# Design review of a nanobody against a ketosteroid isomerase-like protein

The target is a ketosteroid isomerase-like protein from Actinomycetes.

Target sequence: METPREVFARLSGGIGRGEWDTLGELYAPDAVVTMPFDPRRTRLRGRDEVARHFAAAAALPITLSPDNVRVHETADPEVIVAEYDYAGPDFRMANVQVLRIRDGLIVESRDYHDHAAIAAALRR

Starting nanobody, numbered sequentially along the chain: QLQLVESGGGLVQAGGSMRLSCAASGSISGPAMGWHRQAPGKQRELVAAIYSDVTVYDDSVKGRFTISRDNTKNTVYLQMNSLKVEDTAVYYCARKELGYTGLLYWGQGTQVTVSS

All structures and binding effects here are computed, and none is measured.

1. After Ser52 to Lys and Tyr100 to Asn, the binder is predicted to hold the target more tightly than the starting design does. In CDR2, Lys52 forms a salt bridge with target Asp21, where serine had no lasting contact. In CDR3, Asn100 gives up tyrosine's packing against target Gly16 but stays against Arg17 and adds a backbone hydrogen bond to it. Either edit could explain the gain, and this variant becomes the parent sequence.

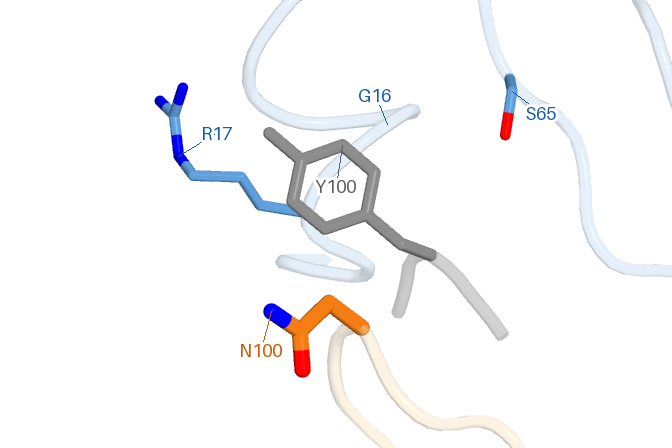
Tyr100 to Asn, with the old side chain gray, the new one orange, and target Gly16, Arg17 and Ser65 blue. Throughout, dashed lines are the polar contacts of just the one model drawn; only those that persist from model to model count as bonds in the text.

2. The predicted effect of Val56 to Asn and Asn100 to Tyr, judged against the parent sequence, is a large reduction in binding. No reliable complex emerges. Tyr100 was accommodated in the starting design, so suspicion falls on Asn56, a polar replacement for a valine that rests against target Ala56 and Leu60.

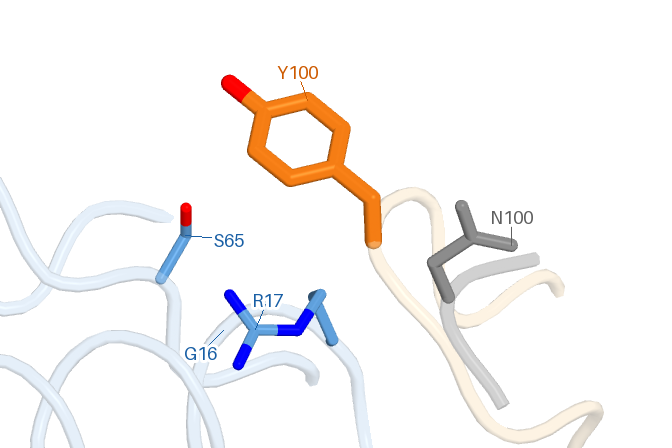
Asn100 to Tyr, with target Gly16, Arg17 and Ser65.

3. When Asp53 to Gln and Lys96 to Asp enter the parent sequence, predicted binding is greatly weakened, and the binder cannot be placed with confidence. In the parent, Asp53 pairs with target Arg52, and Lys96 hydrogen-bonds to the backbone of target Ala58 and Leu60 at a helix end. Aspartate cannot donate those bonds, a plausible cause, though the edits are not separated.

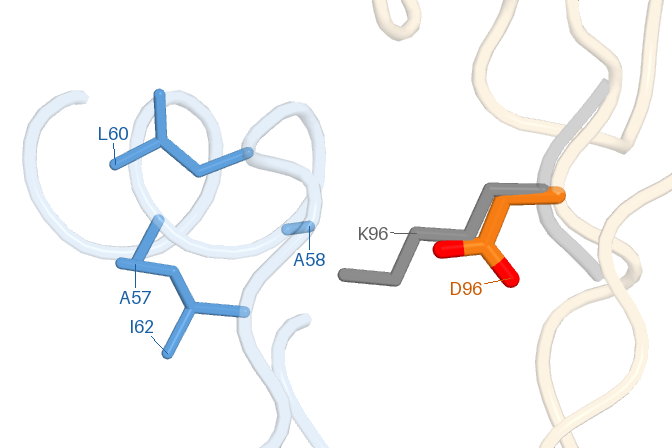
Lys96 to Asp, laid onto the parent's pose, with target Ala57, Ala58, Leu60 and Ile62.

4. Ala32 to Trp with Val54 to Tyr leaves the nanobody a far weaker binder in the prediction, with no dependable pose. In the parent, Ala32 of CDR1 meets target Ala59, while Val54 meets target Ala55 and Ala56. These helix alanines allow a close approach, which large rings probably obstruct.

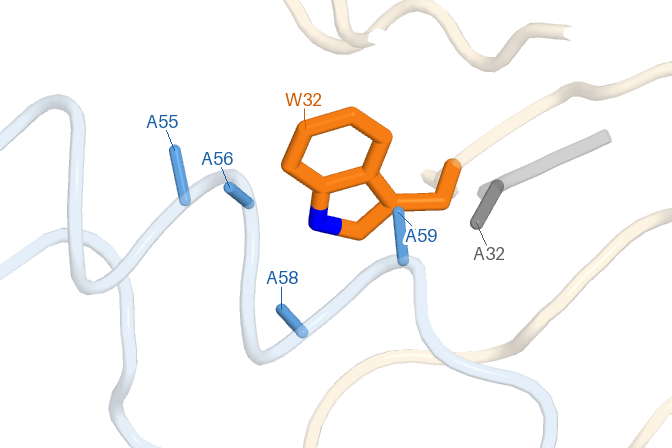
Ala32 to Trp, with target Ala55, Ala56, Ala58 and Ala59.

5. When Ala49 to Gly and Leu104 to Ile are introduced, the modelled complex is about as tight as the parent's. Gly49 only grazes target Ala59 and binder Ala32 loses it, but binder Val56 picks it up, perhaps compensating. Ile104 lies against target Pro61 as leucine did. Neither edit is kept.

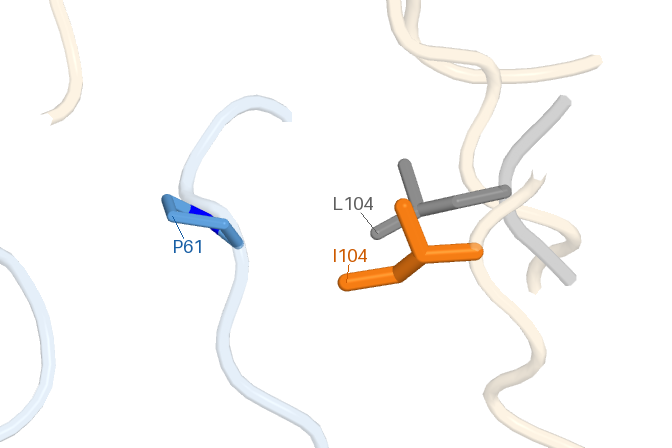
Leu104 to Ile, with target Pro61.

6. Asp53 to Trp with Leu104 to Val: predicted binding deteriorates versus the parent sequence. The salt bridge to target Arg52 gives way to a glancing contact, while Val104 still meets target Pro61. Gains elsewhere, including a salt bridge from binder Asp59 to target Arg40, fall short. The bulky tryptophan or the shorter valine could be responsible.

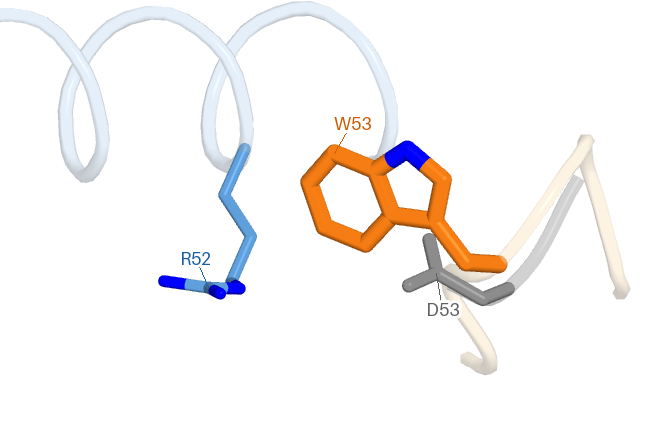
Asp53 to Trp, with target Arg52.

7. After Tyr51 to Glu and Asp53 to Trp, the binder is expected to hold on far more loosely than the parent sequence does. It has no trustworthy pose. The parent's Tyr51 hydrogen-bonds to target Asp21 and covers target Ala55, Ala58 and Ala59. Glutamate removes the ring and would bring a like charge toward Asp21, probably adding to any cost of Trp53.

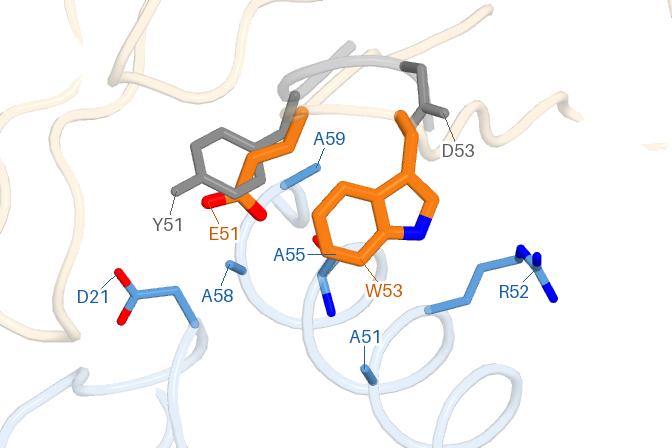
Tyr51 to Glu and Asp53 to Trp, with target Asp21, Arg52, Ala55, Ala58 and Ala59.

8. The computed effect of Ala32 to Trp and Asn100 to His is a large reduction in binding against the parent sequence. The placement is too uncertain to show whether His100 keeps the backbone bond to target Arg17. Both variants carrying Trp32 behave this way, which suggests crowding at target Ala59 without isolating it.

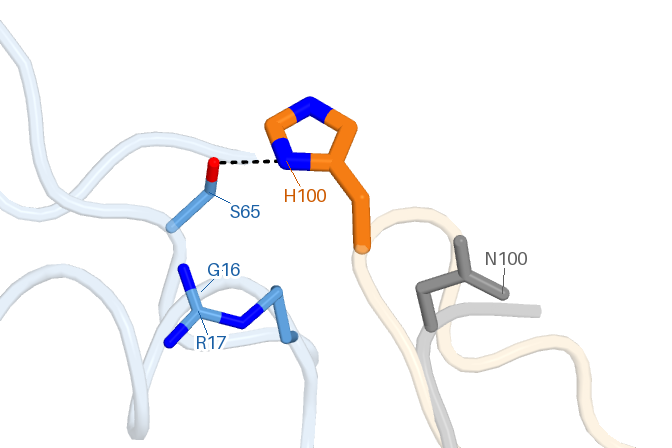
Asn100 to His, with target Gly16, Arg17 and Ser65.

9. When Asp53 to Glu and Gly99 to Leu enter the parent sequence, predicted binding is essentially unchanged. Leu99, like glycine, only brushes target Arg17. Glu53 loses the salt bridge to target Arg52 and binder Asn100 loses its backbone bond, while binder Thr101 gains one to target Thr63. That salt bridge therefore seems dispensable. The parent stays as it is.

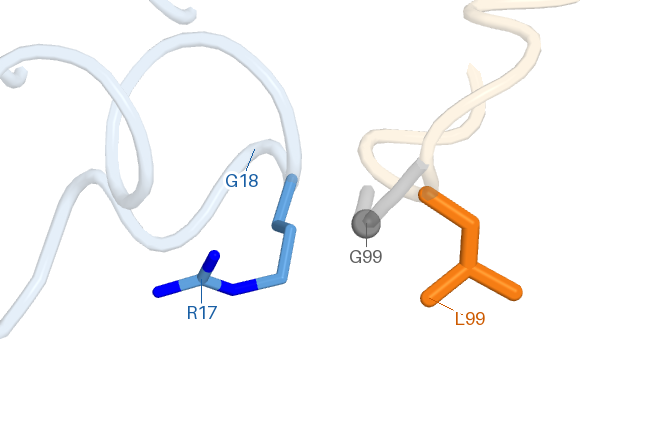
Gly99 to Leu, with target Arg17 and Gly18.

10. Glu97 to Leu with Gly99 to Pro makes the nanobody a far stronger predicted binder. Where glycine hardly reached the target, Pro99 sits against target Gly18 and makes a backbone hydrogen bond to Trp20, although binder Asn100 loses its bond to target Arg17. Position 97 has no lasting contact before or after. Proline may steady CDR3, but an indirect contribution from Leu97 is possible. Both edits join the parent sequence.

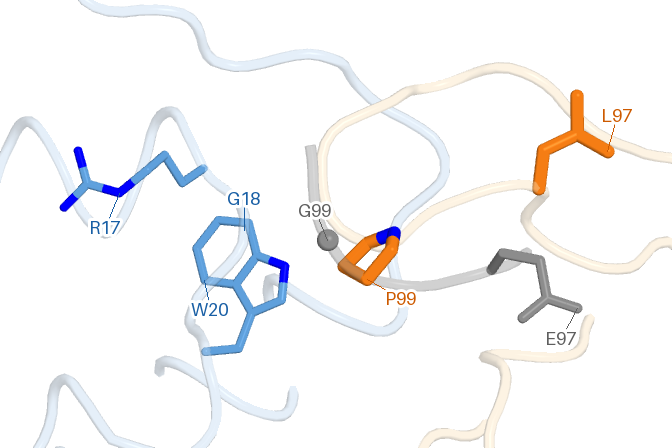
Gly99 to Pro and Glu97 to Leu, with target Arg17, Gly18 and Trp20.

11. When Tyr51 to Phe and Val56 to Leu are introduced, the modelled complex is much weaker than the parent's. Phe51 still covers the target's helix alanines but, lacking the hydroxyl, loses both the hydrogen bond and the packing with target Asp21. Leu56 keeps valine's contacts and adds target Ala59. The missing hydroxyl is the likelier cause, though leucine's bulk may contribute.

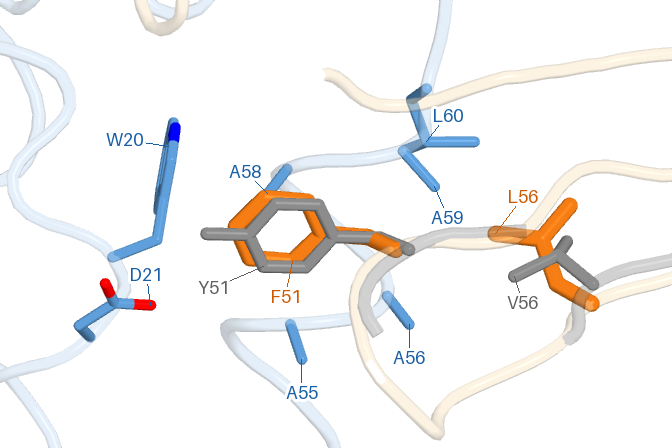
Tyr51 to Phe and Val56 to Leu, with target Asp21, Ala55, Ala56, Ala58, Ala59 and Leu60.

12. Tyr51 to Met with Val54 to Tyr: computed binding deteriorates versus the parent sequence. Met51 touches target Trp20, Asp21 and Ala55 without tyrosine's hydrogen bond. Tyr54 leaves target Ala55 and Ala56 for Ala51, Arg52 and a hydrogen bond to Asp48. The binder shifts, and its Ala32 and Ala49 come off target Ala59. The new contacts apparently do not make up for the original fit.

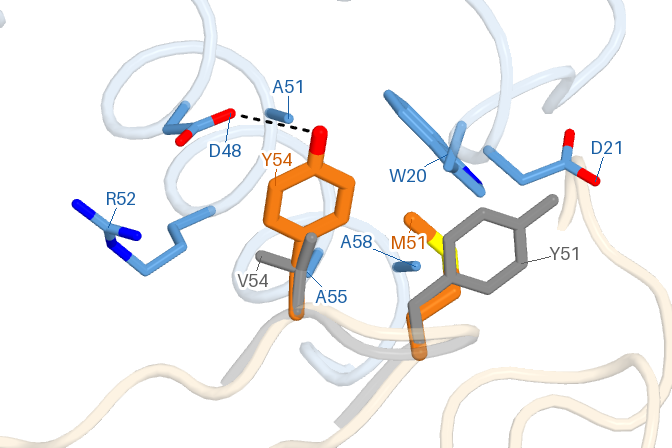
Tyr51 to Met and Val54 to Tyr, with the old binder laid onto the new pose beside target Trp20, Asp21, Asp48, Arg52 and Ala55.

13. After Val56 to Ile and Lys96 to Ser, the binder is predicted to hold on far more loosely than the parent sequence does. No credible complex is found. Isoleucine is a modest change beside target Ala56 and Leu60, whereas serine is probably too short to replace lysine's bonds to the target backbone. This again implicates Lys96, although no edit at binder position 56 has proved harmless either.

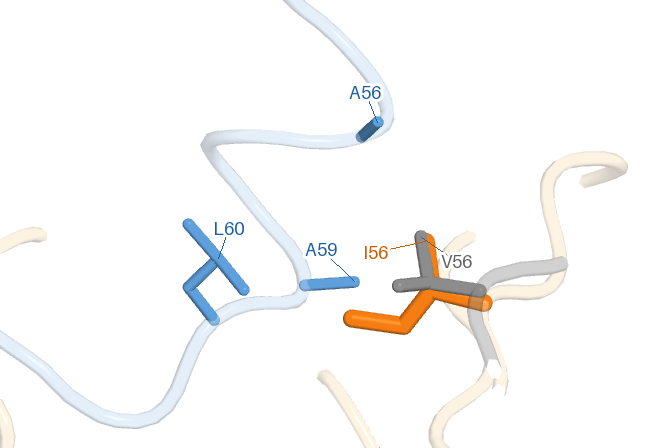
Val56 to Ile, with target Ala56, Ala59 and Leu60.

14. The predicted effect of Asn100 to Arg and Thr101 to Ser on binding, judged against the parent sequence, is neutral. Arg100 stays against target Arg17 and adds a hydrogen bond to the Gly16 backbone, a gain perhaps offset by the neighboring positive charges. Ser101 skims target Ile62 and Thr63 as threonine did. Neither edit is retained.

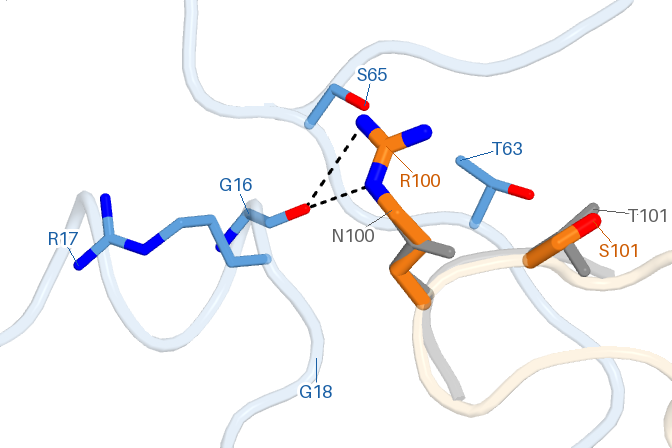
Asn100 to Arg and Thr101 to Ser, with target Gly16, Arg17 and Thr63.

15. When Ile50 to Phe and Tyr51 to Lys enter the parent sequence, predicted binding is greatly weakened, and the pose is unresolved. The parent's Ile50 scarcely reaches target Ala59, while Tyr51 links target Asp21 with the helix alanines. Lysine could complement Asp21 but lacks the flat ring, and Phe50 may disturb the binder's own packing.

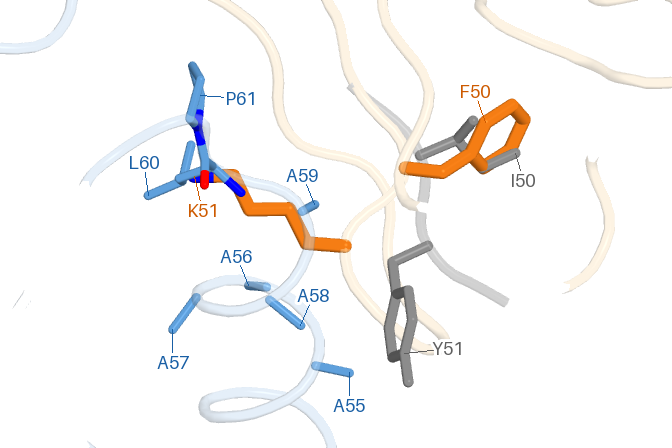
Tyr51 to Lys and Ile50 to Phe, laid onto the parent's pose, with target Ala55 through Pro61.

16. Thr55 to Ala with Leu98 to Gly leaves the nanobody a stronger predicted binder than the parent sequence. Neither position holds a steady target contact before or after, so the effect appears indirect. Binder Asn100 leaves target Arg17 to lie against Trp20 and hydrogen-bond to the Ile15 backbone, and binder Lys96 gains packing against target Leu60. Glycine may let CDR3 settle differently, though its share is not isolated. Both edits are carried forward.

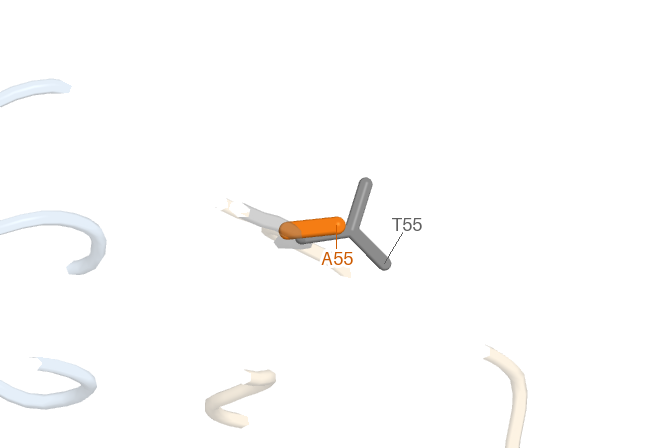
Thr55 to Ala, with no target residue near enough to draw.

17. When Pro99 to Val and Gly102 to Phe are introduced, the modelled complex is about as tight as the parent's. Val99 preserves the packing against target Gly18 and the backbone bond to Trp20, so these do not require proline here. Phe102 keeps the backbone bond to target Thr63 and adds contact with Ile62 and Pro89, to no evident benefit. Neither edit is kept.

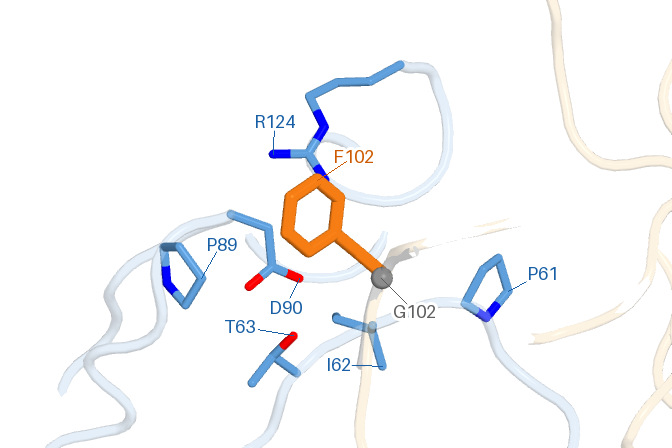
Gly102 to Phe, with target Pro61, Ile62, Thr63 and Pro89.

The best design is variant 16, predicted to bind far better than the start, with a confidently modelled interface. It carries Ser52 to Lys, Thr55 to Ala, Glu97 to Leu, Leu98 to Gly, Gly99 to Pro and Tyr100 to Asn.

Final sequence: QLQLVESGGGLVQAGGSMRLSCAASGSISGPAMGWHRQAPGKQRELVAAIYKDVAVYDDSVKGRFTISRDNTKNTVYLQMNSLKVEDTAVYYCARKLGPNTGLLYWGQGTQVTVSS

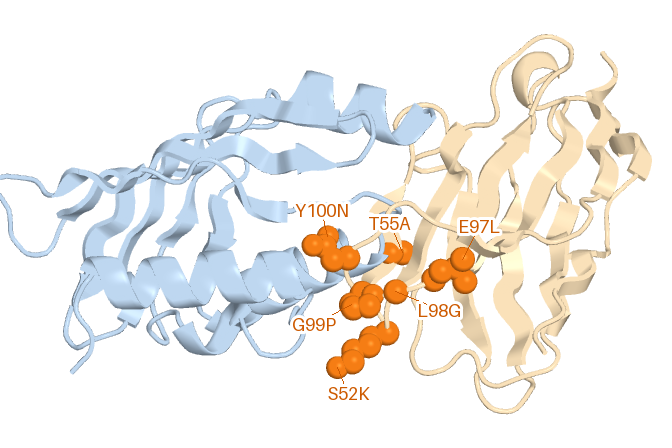
The final complex, with the target pale blue, the binder pale orange, and side chains that differ from the start as orange spheres.

The predictions favor a close, nonpolar fit to the target's alanine-rich helix, supplied by small binder residues at 32 and 49 and valines at 54 and 56, with Leu46 and Leu104 against the adjoining target Pro61. They favor tyrosine at binder position 51, its ring on the helix and its hydroxyl toward target Asp21, which also pairs with binder Lys52. At binder position 96 they favor lysine, a long, positive donor for the target backbone at the helix end. The salt bridge from binder Asp53 appears less important.

In CDR3, the predictions favor backbone hydrogen bonding over added bulk. Following Gly98, proline or valine at 99 meets target Gly18 and Trp20. Binder Asn100 bonds to the backbone of target Ile15, Gly16 and Leu64, while binder Thr101 and Gly102 bond to target Ile62 and Thr63.

The predictions argue against replacing binder Tyr51 or Lys96, placing large rings at 32, 53 or 54, or making Val56 polar or larger. Every variant pairs two edits, so these preferences for individual positions remain inferences.